Researcher: The target is a Fido domain-containing protein, and the site is a mostly helical surface with exposed tryptophans and charged edges. The binder is a 94-residue minibinder.

Target sequence: MQLDTLVPVDQRPDADQLSAILDLCAWAHAEWIRIHPFANGNGRTARLWANSLALRYGLPPFIRLRPRPDNGYGDAGAKAMQGDWRPTAVVFQRLLDAFIEEH

Starting binder: DDDDDDDDDGDDGLDRFAEAILKILRSFANYAREDGGRLAPLLLDSLKRLFKAVVDLLLELADSEEHQRQIKERAEELLDEMEEEFDAVARALR

This is the structural model for those sequences.
């Protein structure tokens, strides 16, 4: 089942679709961090990309570009550099929850 | 609360950015095979859009018409190269 064919642009995702979107955002972010192509700016670029994915699926841009997020984001990035993207998914769930609570 | 390591590099970044996109595409093909390819069209489209957005930013920040021309020429070359890789990844995931 392809997620991108199941979430129309003008509709909100259900719980399963939301989880898949967050996993995609987290995977994309973590892989950018692991590849680490620049001397600087990798975190900001990864956050921009993850937000663009979120927006395409009807989520807000829940990942603050500046200053960088708290909530275990740095520790998750360290795991991403080792190839483990799933801690980033946990952080992103917390960031989305915090974003929704504030808005 | 700025993060210093996010601010210091942008001067020579277009080639490195394109290389990172190509590495992501290859890594994504491996991930998507395990997942059955459901995310491939979304990720490919988002990477193209990100590249074009970065090019637009670099053109706004360019300090001369010569620099703008150099950015445009290099961006066109890199986009052509990336389109070949995008197509290869799409074929591998069908």
């Amino acid at each position: 089942m392809q997620l991108d064919t199941l979430v129309p642009v003008d509709q909100r995702p259900d719980a399963d679709q939301l989880s898949a979107i967050l996993d995609l955002c987290a995977w994309a972010h973590a892989e950018w961090i692991r590849i680490h192509p620049f001397a600087n700016g990798n975190g900001r670029t990864a956050r921009l990309w993850a937000n663009s994915l979120a927006l395409r699926y009807g989520l807000p841009p829940f990942i603050r570009l500046r200053p960088r997020p708290d909530n275990g984001y740095g520790d998750a990035g360290a795991k991403a550099m080792q190839g483990d993207w799933r801690p980033t998914a946990v952080v992103f769930q917390r960031l989305l929850d915090a974003f929704i609570e504030e808005h | 609360d700025d993060d210093d390591d996010d601010d210091d590099d942008g001067d020579d970044g277009l080639d490195r950015f394109a290389e990172a996109i190509l590495k992501i595409l290859r890594s994504f093909a491996n991930y998507a095979r395990e997942d059955g390819g459901r995310l491939a069209p979304l990720l490919l489209d988002s990477l193209k859009r990100l590249f074009k957005a970065v090019v637009d930013l670099l053109l706004e920040l360019a300090d001369s018409e010569e620099h703008q021309r150099q950015i445009k020429e290099r961006a066109e070359e890199l986009l052509d190269e990336m389109e070949e890789e995008f197509d290869a990844v799409a074929r591998a995931l069908r």

How do they meet?

Modeller: Binder helices 2 and 3 cover target W27, W32, I35 and W49. All structures and outcomes here are computed, and nothing has been measured. I mark target residues as such; the others belong to the binder. Each trial builds on the best design so far, the baseline.

Researcher: What do the mutations F17A and Y31F do?

Modeller: They rank higher and become the baseline. In helix 2, A17 gives up target W32 but keeps target F38. F31 stays against target W27 and adds target W85. Losing the hydroxyl may suit those aromatic neighbours, though either mutation could be responsible.

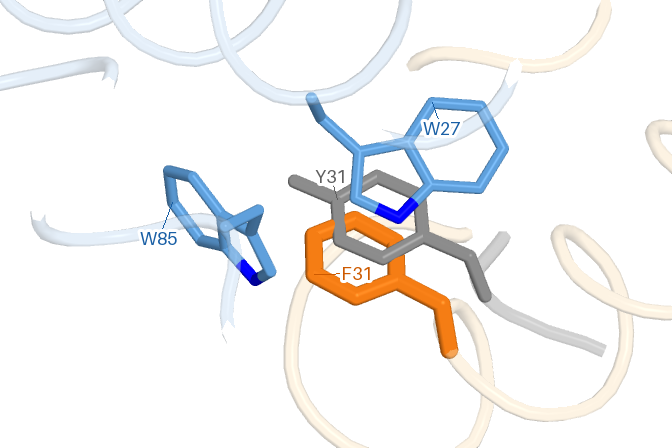
Y31F beside target W27 and W85, with the old side chain gray, the new one orange and target residues blue. Dashes in these pictures mark polar contacts in a single prediction; the text counts only contacts that most of the models share.

Researcher: And R38S, P41D and L50F?

Modeller: That trial comes out behind in the prediction and is dropped. In the baseline, loop residue R38 meets target Q2, while in helix 3 P41 has no steady partner and L50 touches target W32 and W49. The variant cannot be placed reliably, so the cause stays open.

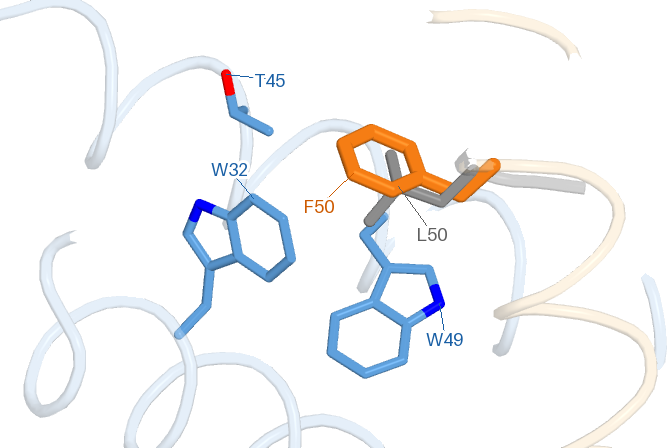
L50F with target W32, T45 and W49.

Researcher: What about L50F with D35N and L42G?

Modeller: This set is expected to enhance affinity, and it carries forward. Unlike D35, N35 engages the target, touching its W85 and hydrogen-bonding to its R86. G42 replaces side-chain packing against target Y57 with a backbone hydrogen bond, perhaps because glycine allows a closer approach. F50 rests on target W32, and P41 now reaches target D4.

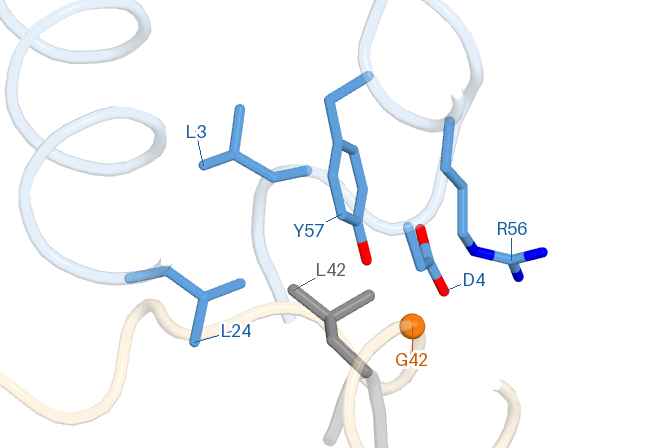
L42G with target L3, D4, L24, R56 and Y57.

Researcher: How do I24L, L43M and D45W fare?

Modeller: They rank about level, so the baseline stays. L24 trades target W32 and I35 for target E31. In helix 3, M43 adds target L24 and L53, and W45 lies against target R56, but P41 loses target D4. The gains and losses may cancel.

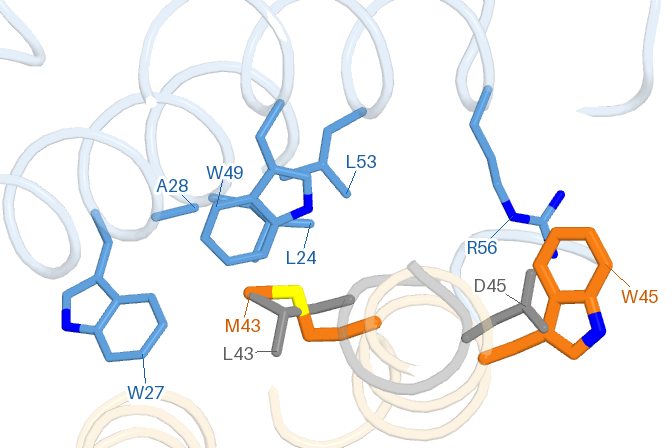
L43M and D45W with target L24, W27, W49, L53 and R56.

Researcher: Suppose the mutations are I24V and L47F.

Modeller: The result is expected to be a much weaker binder and is discarded. Baseline I24 sits among target W27, W32, I35 and W49, and L47 also touches that last tryptophan. Valine may underfill the space or phenylalanine may crowd it, but there is no dependable pose to check.

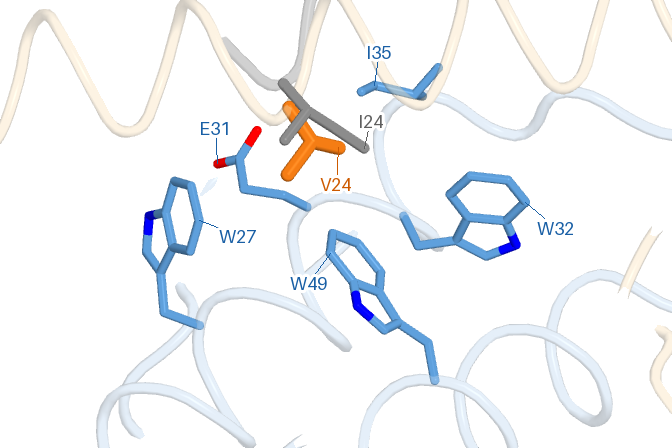
I24V amid target W27, E31, W32, I35 and W49.

Researcher: What happens with S27L, R38K and L39E?

Modeller: They rank far lower and are not kept. Baseline S27 hydrogen-bonds to target E31, R38 touches target Q2, and L39 meets target L24. The new contacts are uncertain, but leucine cannot supply serine's hydrogen bond, and glutamate would put charge beside a nonpolar partner.

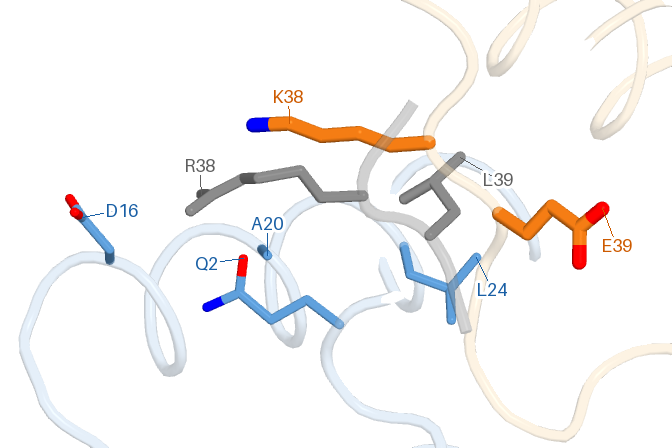
L39E and R38K laid onto the earlier design's pose, near target Q2, D16, A20 and L24.

Researcher: And F28R, L39M and F50Q?

Modeller: These are predicted to destabilize the complex greatly, so the baseline holds. F28, L39 and F50 lie against target W27, L24 and W32, respectively. No clear arrangement emerges for the variant; replacing aromatic rings with charged or polar groups plausibly leaves the tryptophans poorly covered.

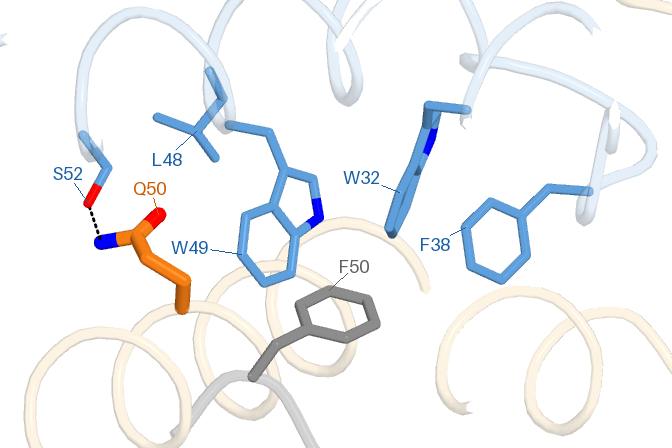
F50Q with target W32, F38, L48, W49 and S52.

Researcher: What does S27R with A40S give?

Modeller: It falls far behind in the prediction and is set aside. Baseline A40 only grazes target L3 and Y57, while S27 bonds to target E31. Arginine could in principle pair with that glutamate, so its bulk may be the problem, although the variant's placement is unresolved.

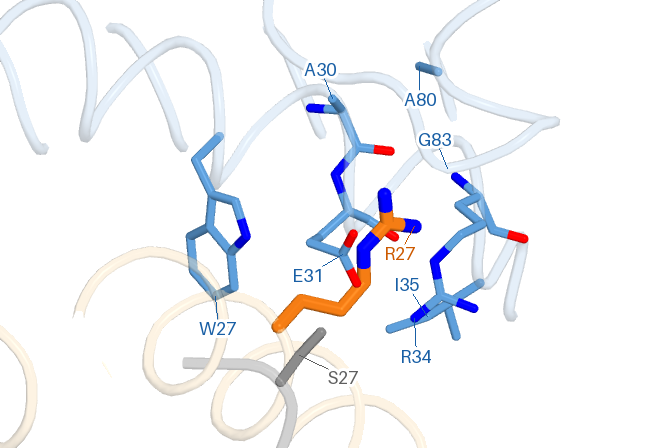
S27R laid onto the earlier design's pose, near target W27, E31, R34 and I35.

Researcher: How about R16Q, F28Y and N35Q?

Modeller: This design is expected to be a stronger binder and becomes the baseline. Q16 and Y28 keep their respective partners, target F38 and W27, while Q35 loses the hydrogen bond to target R86. Elsewhere, L39 gains a backbone hydrogen bond with target L3, and F50 reaches target F38. Those additions may help; the mutated residues' own contacts do not explain the gain.

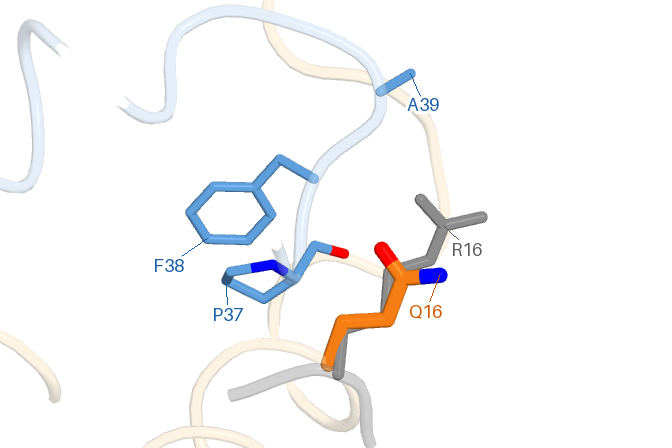
R16Q beside target P37, F38 and A39.

Researcher: What follows from E34T and A40M?

Modeller: Predicted affinity is essentially unchanged, and neither is kept. Position 34 still only brushes target W85 and R86. M40 reaches target L6, L24 and Y57 in place of target L3, but the hydrogen bonds from S27 and the L39 backbone disappear, possibly offsetting the extra packing.

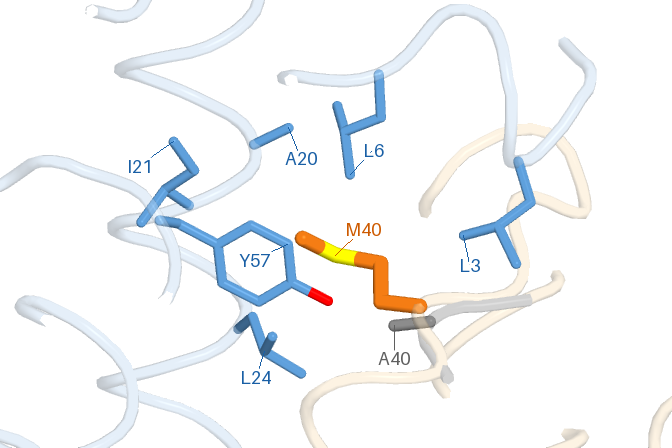
A40M with target L3, L6, L24 and Y57.

Researcher: And A20V with A40K?

Modeller: That pair is expected to reduce affinity sharply and is rejected. Baseline A20 nestles against target W32 and P37, and A40 against target L3. Without a trustworthy pose, I can only suggest that valine crowds the helix contact or that lysine's charge suits the nonpolar surroundings poorly.

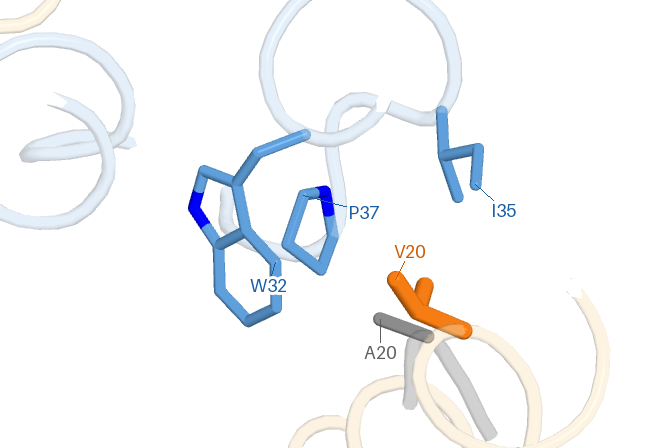
A20V with target W32, I35 and P37.

Researcher: What about D3P and D9Y in helix 1?

Modeller: The prediction is roughly a tie, leaving the baseline in place. P3 forfeits salt bridges to target R47 and R68. Where D9 had only glancing contact, Y9 lies against target F38, G41 and T45 and hydrogen-bonds to target R44. G42 also loses its bond to target Y57, so this looks like an even exchange.

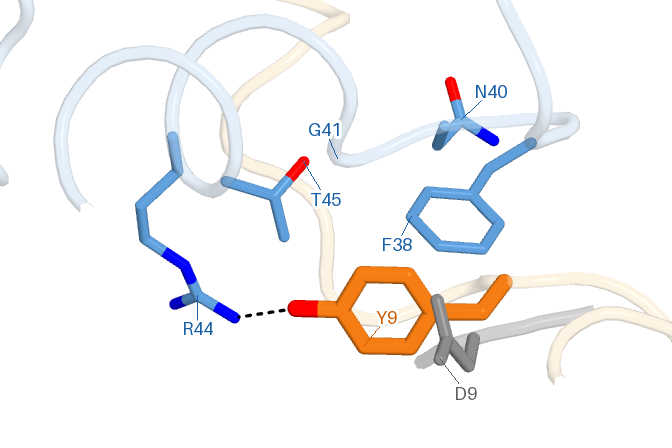
D9Y with target F38, N40, G41, R44 and T45.

Researcher: How does the trial with D1S, A17V and K23E turn out?

Modeller: It comes out ahead in the prediction, and all three carry forward. E23 keeps the contact with target I35 and adds a salt bridge to target R34, whose charge would repel lysine. V17 still touches target F38, and S1 has no steady partner. Charge pairing is a plausible cause, but it is not isolated, and the pose also shifts.

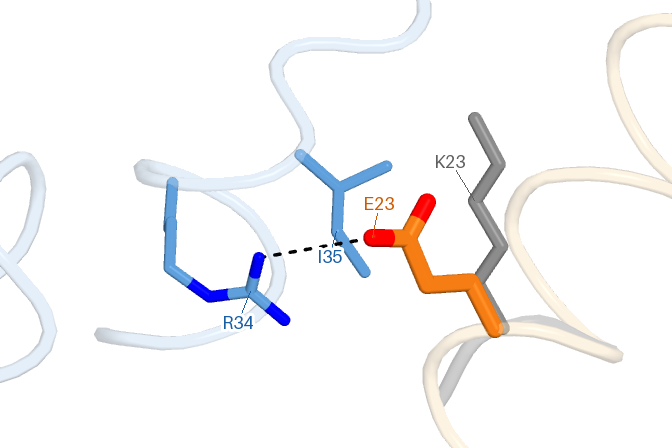
K23E beside target R34 and I35.

Researcher: What do Q16R, Q35N and S46A do?

Modeller: They rank far lower and are dropped. R16 retains the hydrogen bond to the backbone of target P37, and position 35 moves from target D23 to target W85. A46 touches target L53 but loses serine's hydrogen bond to target W49. Since R16 and N35 appear in earlier baselines, that lost bond is the leading suspect.

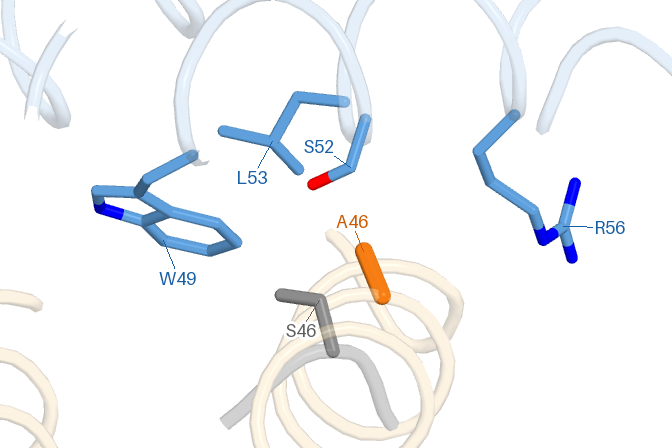
S46A with target W49, S52, L53 and R56.

Researcher: And E23R, S27H and R38S?

Modeller: A much weaker binder is expected, so the baseline stands. There, E23 pairs with target R34, S27 bonds to target E31, and R38 lies along target D4, T5 and L6. The variant has no settled pose. Charge repulsion at 23, bulk at 27 and lost reach at 38 could each contribute.

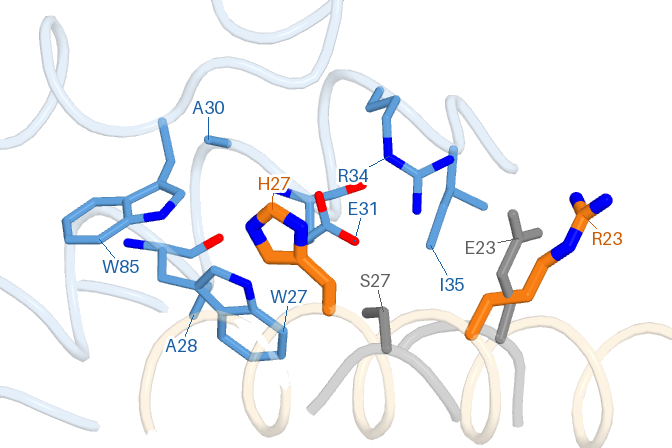
E23R and S27H laid onto the earlier design's pose, near target W27, E31, R34 and I35.

Researcher: What comes of A20I, R38K and L39R?

Modeller: They are predicted to destabilize the complex severely and are discarded. Baseline A20 touches target P37, R38 follows the target's N-terminal loop, and L39 makes backbone hydrogen bonds with target D4 and L6. Isoleucine may be too large, or the loop mutations may disturb that pairing; the new geometry is too uncertain to tell.

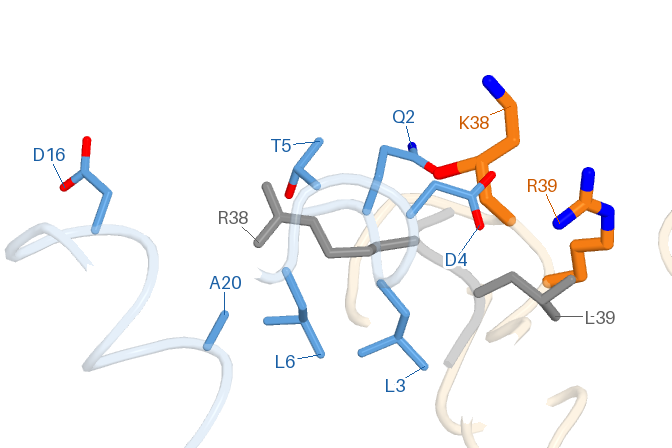
R38K and L39R with target Q2, L3, D4, T5 and L6.

Researcher: How about I24T, A40S and L47R?

Modeller: That variant lands far behind in the prediction and is not kept. Baseline I24 and L47 both cover target W49, and A40 meets target L6 and L24. No reliable pose is available, but each mutation brings polarity to a hydrophobic contact, which is probably costly.

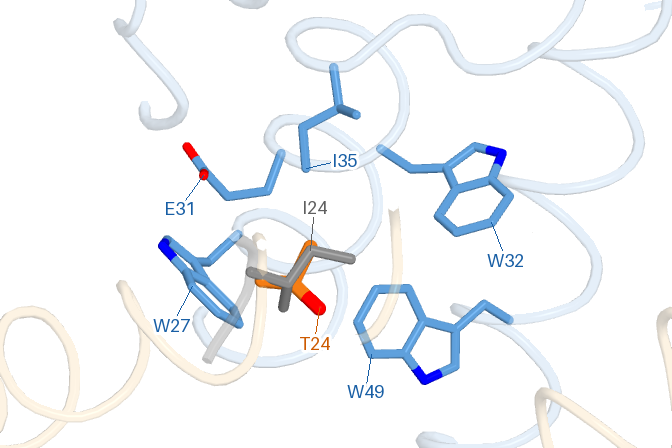
I24T amid target W27, E31, W32, I35 and W49.

Researcher: What is the effect of E23P, L39A and G42D?

Modeller: They are expected to reduce affinity greatly, and the baseline remains. The variant's contacts cannot be assigned. Proline removes the charge that pairs with target R34 and may distort helix 2. Alanine may loosen the loop beside target D4 and L6, and aspartate adds charge where G42 bonds to target Y57.

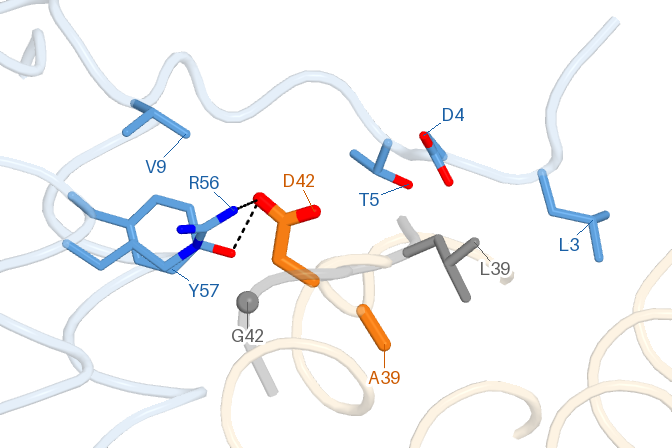
G42D and L39A with target L3, D4, T5, R56 and Y57.

Researcher: And E23N with S46A?

Modeller: This pair ranks far lower and is dropped. N23 still touches target I35 but loses the salt bridge to target R34. A46 again meets target L53 without bonding to target W49. F50 gains target L48 and W49 while losing target F38, which apparently cannot replace the polar contacts. Both trials containing S46A fare badly, though neither isolates it.

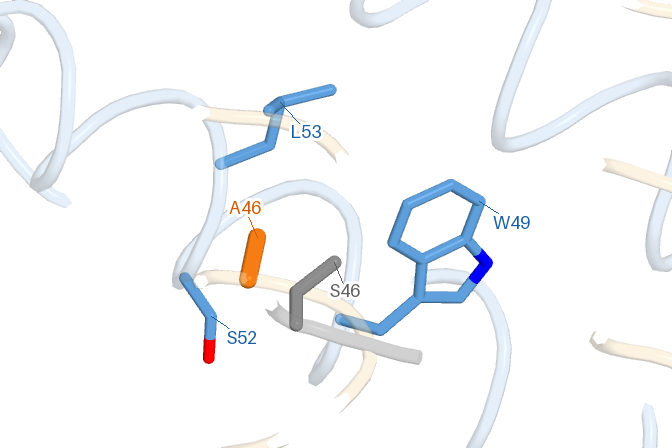
S46A beside target W49, S52 and L53.

Researcher: Which design is best overall?

Modeller: The one carrying D1S, R16Q, F17V, K23E, F28Y, Y31F, D35Q, L42G and L50F relative to the start. It ranks far higher than the starting binder, and its interface is predicted with confidence.

Final binder: SDDDDDDDDGDDGLDQVAEAILEILRSYANFAREQGGRLAPGLLDSLKRFFKAVVDLLLELADSEEHQRQIKERAEELLDEMEEEFDAVARALR

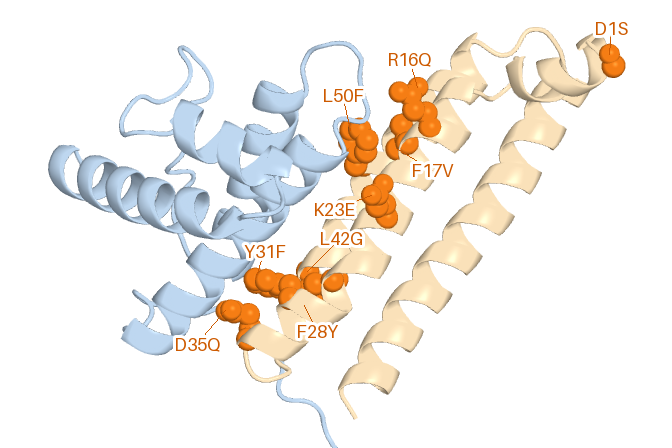
The whole final complex, with the target pale blue, the binder pale orange and side chains that differ from the start as orange spheres.

Researcher: What does this target want from a binder?

Modeller: The predictions favor hydrophobic cover for its tryptophans: I24 at the centre, L43 and L47 on target W49, aromatic Y28 and F31 on target W27, and F50 on target W32. Around that core they favor matched polar partners, with glutamate at 23 for target R34 and serines at 27 and 46 for target E31 and W49. Small residues suit position 20, against target P37, and position 42, whose backbone bonds to target Y57. R38 and L39 hold the binder's loop along the target's N-terminal stretch.

Because the mutations come in groups, these individual preferences are inferences. The predictions argue against polar or charged replacements in the core, bulk at 20 or 27, and losing the polar contacts at 23 and 46. Larger side chains at 9, 40 and 45 add packing, but bring no predicted benefit in variants that give up existing contacts.